Scientist: The target is a polymerase beta nucleotidyltransferase domain-containing protein from Oligella.

Target sequence: MRPSEALAKHNQDVKNIFSKYPLIKNPKVFGSVSRGEDTEESDIDFLIQAERGVTLFMVSRLKNELSELLGIDVDIVTENQLPPKHKNEIIETAISL

Starting nanobody, numbered sequentially along its chain: EVQLVESGGGVVQPGRSLRLSCAASGFSLSDYSMHWVRQAPGKGLEWIGNINYEGLTFYNPSLKSLVTISRDDSTNTLYLQMNSLRAEDTAIYYCARRVTPYGKQDSPFENLYWGKGTLVTVSS

Predicted complex (target, then binder):
Amino acid sequence: MRPSEALAKHNQDVKNIFSKYPLIKNPKVFGSVSRGEDTEESDIDFLIQAERGVTLFMVSRLKNELSELLGIDVDIVTENQLPPKHKNEIIETAISL
Amino acid sequence: EVQLVESGGGVVQPGRSLRLSCAASGFSLSDYSMHWVRQAPGKGLEWIGNINYEGLTFYNPSLKSLVTISRDDSTNTLYLQMNSLRAEDTAIYYCARRVTPYGKQDSPFENLYWGKGTLVTVSS
Repeated sequence: MRPSEALAKHNQDVKNIFSKYPLIKNPKVFGSVSRGEDTEESDIDFLIQAERGVTLFMVSRLKNELSELLGIDVDIVTENQLPPKHKNEIIETAISL
Repeated sequence: EVQLVESGGGVVQPGRSLRLSCAASGFSLSDYSMHWVRQAPGKGLEWIGNINYEGLTFYNPSLKSLVTISRDDSTNTLYLQMNSLRAEDTAIYYCARRVTPYGKQDSPFENLYWGKGTLVTVSS
């Protein structure tokens, strides 16, 4: 199952998981998944806004919960972690959950 | 030989609609993800959207209500419908093909074959 299909199938469960982390805001999807260009080998890339108090432990827990739900490796990044070369393009084209 | 030739550009008044065409040769549109991208004078590239090899469309959230991408497989032509044009829509519009149907590209602009572009000027 492609990540884009898994994300569509589990959309509400993904939203429920994110709701458990009120300091992690505005989750979006970017990359090949957000454009329907993914394969069964693709990861899912989430872009988030981390408010004050978000820890690496919280992000790691969130990542694990999403990976277990979807059966797919996920990455979770903030805007400051994006590669500078493409940062603005990624932010402008990311798609909200 | 992959070729992409855009047409339909020109001078239009604000508030009007315009449909751009992209004639593709050397490959079948239905086998690839096809993209529209624009560049306003003195600005960077702006991704408009794509139609993937399954025929599904995806759009830049800021433009989603103003544009529609479609294709005609019988003529191998990609279309961009733009409505309620504004002065800020003045740009060179490019059609582009993803090099492969799939892959891990963080940026919408990576690994594209680009057309020549067609100029759209929105002016009263």

Colleague: Every structure and binding outcome here is a computed prediction, not a measurement.

Scientist: What happens with the nanobody swaps Y53I in CDR2 and R98Y in CDR3?

Colleague: That mutant is a poorer predicted binder. In the starting design, Y53 hydrogen-bonds to target R2, and R98 forms a salt bridge with target E37, despite lying near the positive R35. The mutant cannot be placed reliably. Losing either polar contact could be responsible.

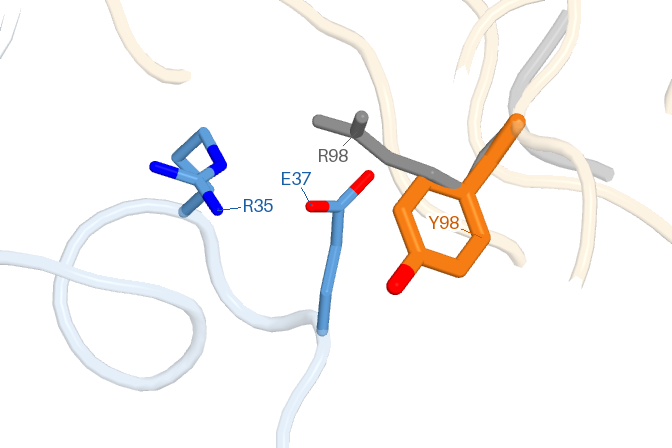
R98Y overlaid on the earlier pose near target R35 and E37, with the old side chain gray, the new one orange and target residues blue. Each close-up shows one of several predicted models, with close polar atoms joined by dashes; some don't hold up in repeat predictions, and the text doesn't count them.

Scientist: How about Y102P with D106T, both in CDR3?

Colleague: Predicted binding is stronger, and this becomes the running best. Proline gives up the tyrosine's packing against target T39. Threonine keeps the contact with target F30 while removing a negative charge near target D45. Relief of that repulsion is plausible, though neither swap is tested alone.

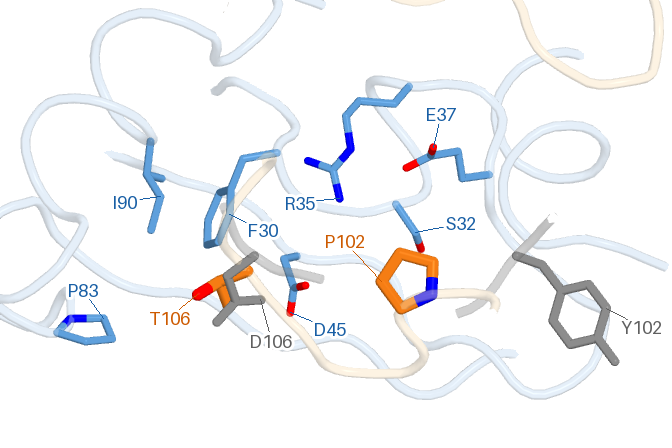
D106T and Y102P, with target residues including F30, E37 and D45.

Scientist: What does F58Y in CDR2 do alongside G103S in CDR3?

Colleague: The score is about level, so neither is kept. Either aromatic ring at 58 rests against target R35 and G36. In this pair of models, neither glycine nor serine at 103 holds a consistent target contact.

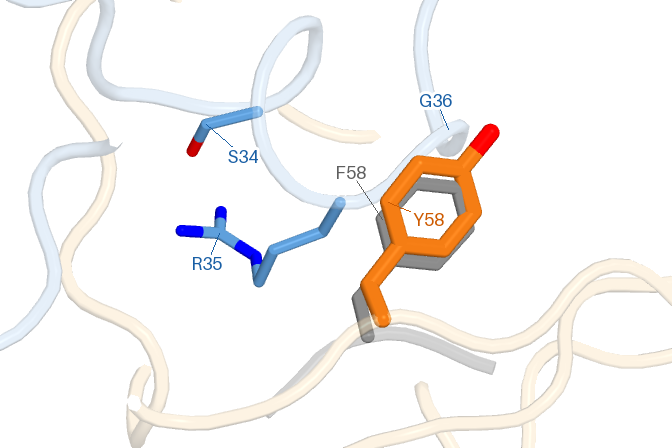
F58Y beside target S34, R35 and G36.

Scientist: And S33E in CDR1 with Y59R in CDR2?

Colleague: The calculation strongly disfavors them. Binder S33 hydrogen-bonds to and nestles against target E37, whereas Y59 only grazes target I95. The mutant has no dependable pose. A glutamate facing E37 would probably be repelled, but the arginine may contribute too.

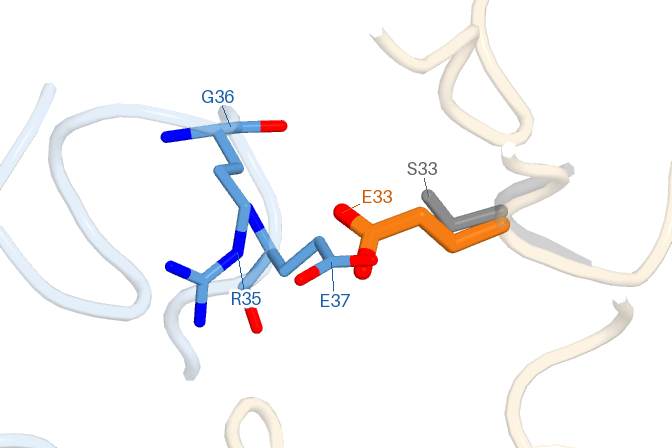
S33E overlaid on the earlier pose near target R35, G36 and E37.

Scientist: What about L29I in CDR1?

Colleague: Predicted binding is essentially unchanged, and the running best stands. Neither isomer engages the target steadily. Binder K104 stops packing against target D43, at no evident cost.

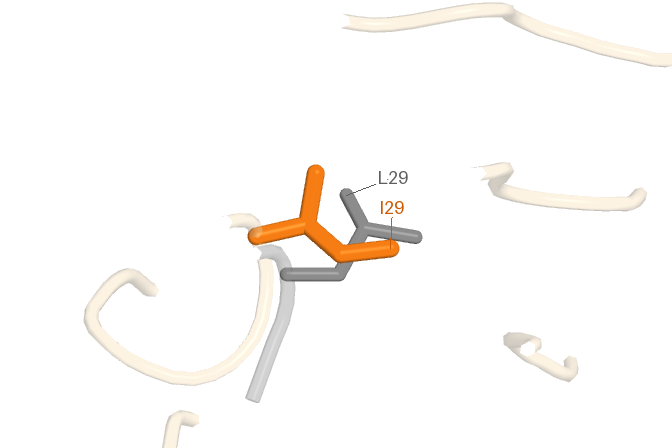
L29I, with no target residue near enough to draw.

Scientist: How does F109L in CDR3 fare?

Colleague: It is superior by the score and is carried forward. Leucine lies against target E89, as phenylalanine does. Elsewhere, binder G103 gains a backbone hydrogen bond with target E37 and binder P108 gains packing against target T93, while binder K104 loses its packing and salt bridge with target D43. The smaller side chain may let the loop settle differently.

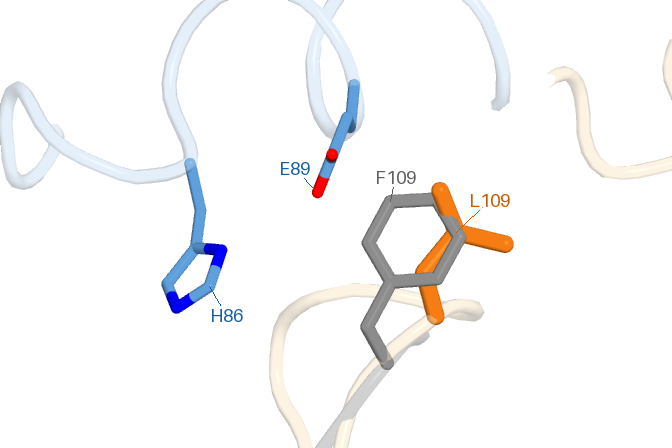
F109L beside target H86 and E89.

Scientist: Suppose CDR3 takes G103H and P108W.

Colleague: Predicted binding is far weaker. In the running best, the G103 backbone hydrogen-bonds to target S32 and E37, and P108 sits against target R35 and T93. The mutant's placement is uncertain, but both swaps add bulk where the loop probably has little room.

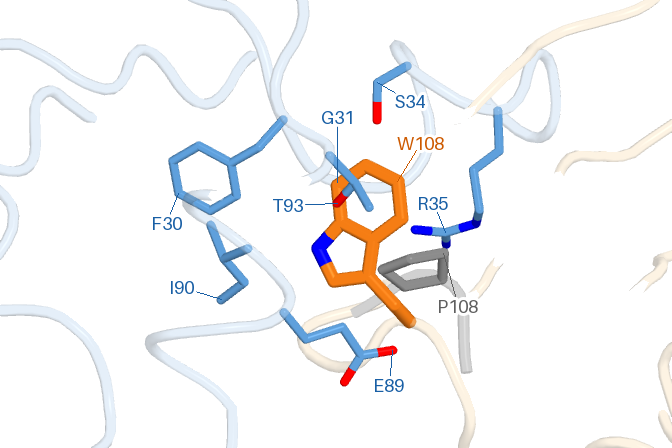
P108W among target residues including R35, I90 and T93.

Scientist: What comes of T100G, also in CDR3?

Colleague: This is a better predicted binder and the new running best. Neither residue has a persistent target contact, so the contacts don't explain the gain. Glycine might ease the loop's backbone geometry.

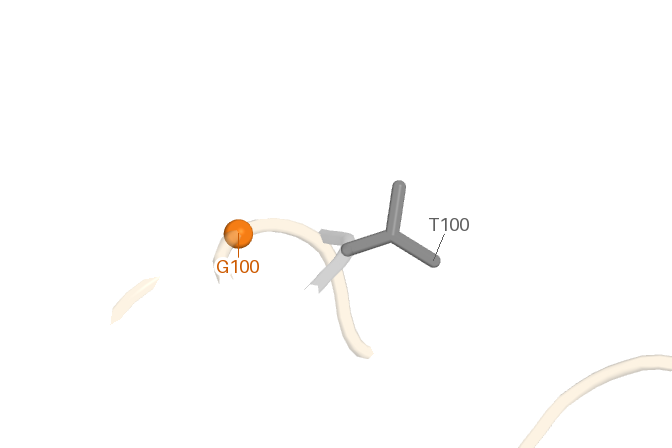
T100G, with no target residue within drawing range.

Scientist: And N50E in CDR2 together with S107W in CDR3?

Colleague: The pair is far inferior by the score. N50 hydrogen-bonds to the backbone of target R35, while S107 touches target H86 and hydrogen-bonds to E89. No trustworthy pose emerges for the mutant. Added charge at 50, added bulk at 107, or both could disrupt these contacts.

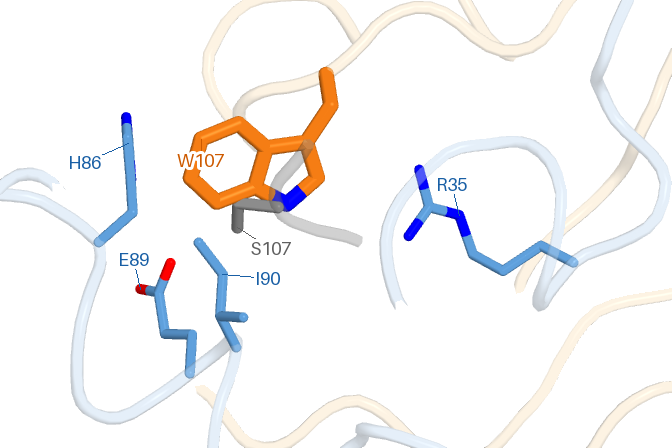
S107W overlaid on the earlier pose near target R35, H86, E89 and I90.

Scientist: What does G103S do by itself on the present running best?

Colleague: It weakens predicted binding. Glycine's backbone bonds to target S32 and E37 give way to a light touch on S32. Binder S107 also loses its hydrogen bond to target E89, although binder K104 gains a salt bridge with target D75. Serine may have been tolerated alongside F58Y because glycine had no steady bonds to lose in that background.

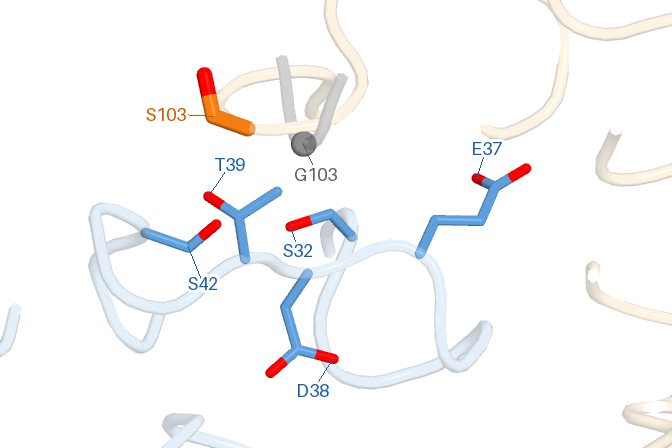
G103S near target S32, E37, D38, T39 and S42.

Scientist: What about L109Y in CDR3?

Colleague: The calculation disfavors it, so leucine stays. Tyrosine still meets target E89, leaving no lost contact to blame. Since leucine outranks both phenylalanine and tyrosine, this spot seems to suit a smaller aliphatic side chain.

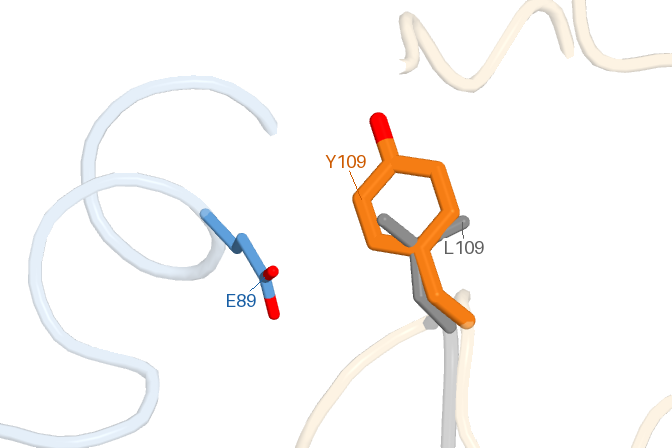
L109Y beside target E89.

Scientist: How do L29I and Y32S do together in the binder's CDR1?

Colleague: They are favored by the calculation, and both join the running best. Neither position holds on to the target before or after, so the contacts offer no explanation. L29I alone was neutral earlier, which hints at Y32S or the combination, though the background has since changed.

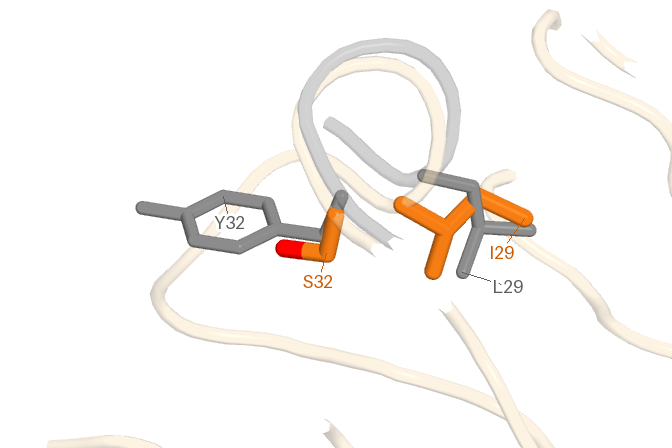
Binder swaps L29I and Y32S, with no target residue close enough to show.

Scientist: And G103A in CDR3?

Colleague: Alanine makes a poorer predicted binder. It merely brushes target S32, T39 and S42, without glycine's backbone bonds. Hydrogen bonds from binder Y53 to target R2 and from binder Q105 to target R35 also disappear. Even a methyl group appears to disturb this close approach.

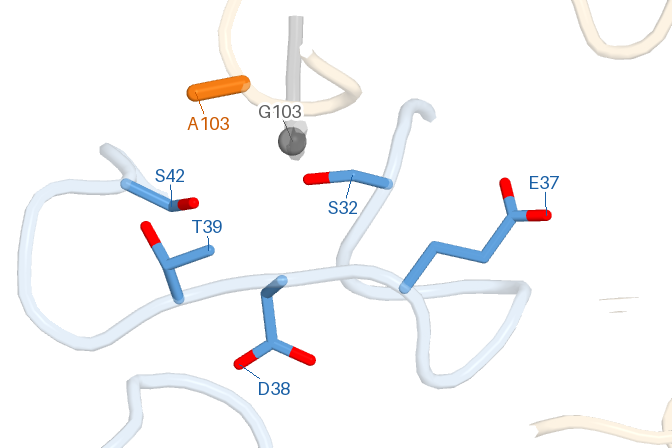
G103A near target S32, E37, T39 and S42.

Scientist: What follows from S33K in CDR1 plus Q105L in CDR3?

Colleague: Predicted binding becomes much weaker. S33 normally bonds to target E37, and the Q105 backbone to target S32 and R35. The mutant cannot be positioned with confidence. Lysine complements E37 in charge but may be too long, and its effect can't be separated from leucine's.

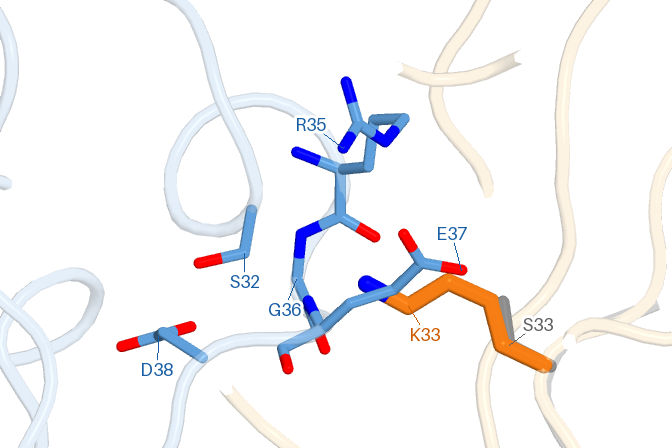
S33K overlaid on the earlier pose near target G36, E37 and D38.

Scientist: How about R98Y with P108Y in CDR3?

Colleague: That is a far poorer predicted binder, with no reliable binding arrangement. Tyrosine cannot reproduce arginine's salt bridge to target E37, and it may fit badly where compact proline meets target R35 and T93. Either swap could account for the drop.

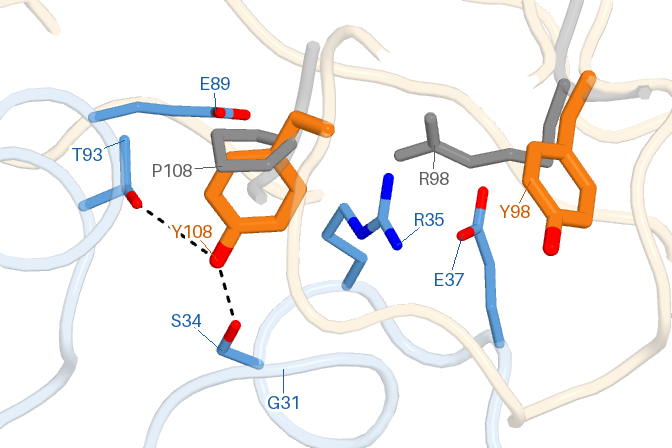
P108Y and R98Y, with target residues including R35, E37 and T93.

Scientist: And N52D in CDR2 with R98W in CDR3?

Colleague: By the score, this mutant is greatly inferior, and its pose is unresolved. N52 hydrogen-bonds to the backbone of target G36, and aspartate lacks its amide donor. Tryptophan removes the charge that pairs with target E37. Every mutant replacing R98 scores lower, but each carries a second swap.

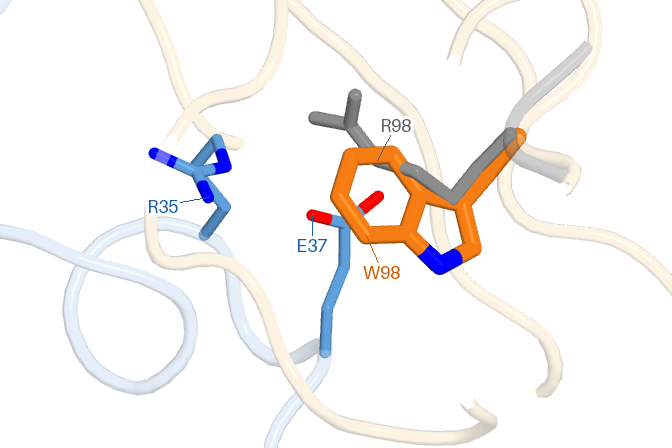
R98W overlaid on the earlier pose near target R35 and E37.

Scientist: What does S33R in CDR1 do alone?

Colleague: It is heavily disfavored by the calculation. Arginine still touches target E37 but lacks serine's hydrogen bond, and the binder shifts. Binder N52 and Y53 lose their hydrogen bonds to target G36 and R2, respectively. With glutamate and lysine also appearing in much poorer mutants, size seems to matter here whatever the charge.

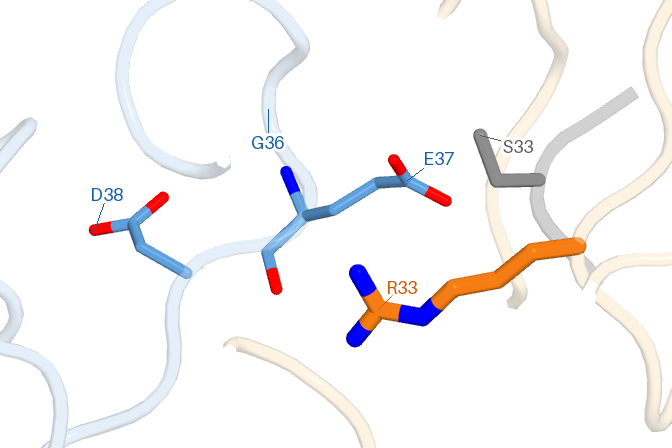
S33R beside target G36, E37 and D38.

Scientist: What about H35N in CDR1 and Q105Y in CDR3?

Colleague: Predicted binding is weaker. Histidine's hydrogen bond to target E37 dwindles to a faint contact. Tyrosine lies against target F30, V77 and P83 and hydrogen-bonds to D75, but the backbone bonds from binder positions 103 and 105 are gone. Binder N50, K104 and T106 gain polar contacts with target E37, D75 and R35, respectively. The new contacts apparently don't make up for the original network.

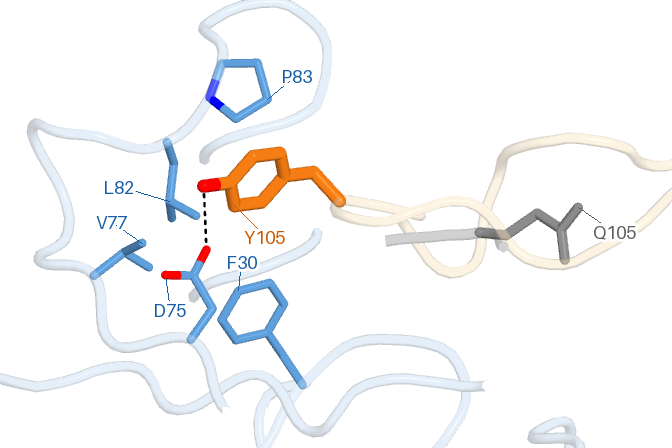
Q105Y near target F30, D75, V77 and P83, with the old binder overlaid on the new pose.

Scientist: And P102Q in CDR3?

Colleague: The calculation has no real preference, so proline stays. It skims target E37 and T39, whereas glutamine makes fuller contact with T39. That extra packing seems to count for little.

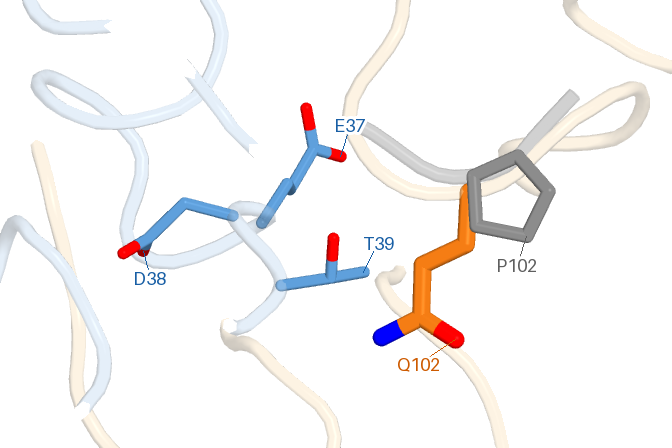
P102Q near target E37, D38 and T39.

Scientist: Which design ranks highest overall?

Colleague: The one carrying L29I, Y32S, T100G, Y102P, D106T and F109L. It is a far better predicted binder than the start, with a confidently modelled interface.

Its sequence is: EVQLVESGGGVVQPGRSLRLSCAASGFSISDSSMHWVRQAPGKGLEWIGNINYEGLTFYNPSLKSLVTISRDDSTNTLYLQMNSLRAEDTAIYYCARRVGPPGKQTSPLENLYWGKGTLVTVSS

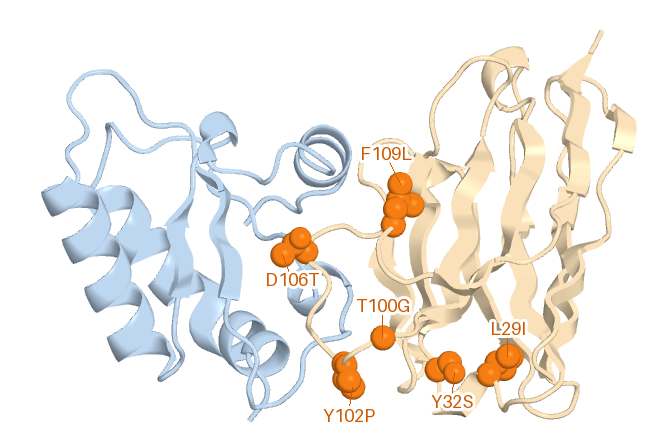
The whole final complex, with the target pale blue, the binder pale orange and side chains that differ from the start as orange spheres.

Scientist: So what does this target want from a binder?

Colleague: The predictions favor a close polar fit to the target stretch from S32 to E37. Target E37 takes a small hydrogen-bonding serine at binder position 33, histidine at 35 and positive arginine at 98. Binder amides N50 and N52 bond to the target backbone, while G103 and Q105 use their own backbones, with glycine preferred at 103. Binder Y53 and E54 hold target R2.

Around that core, the models place the binder's aromatic W47 and F58 and compact P108 against target R35, and P61 against target T93 and I95. They favor leucine at 109 beside target E89 and, with less certainty, uncharged threonine at 106 against target F30 and small serine at 107 by target H86.

They argue against long side chains at binder position 33, any side chain at 103 and aromatics at 109. Paired swaps also caution against bulky rings at 98, 107 and 108, and acidic residues at 50, 52 and 106. Preserving the central hydrogen bonds appears to serve predicted binding better than trading them for new contacts elsewhere.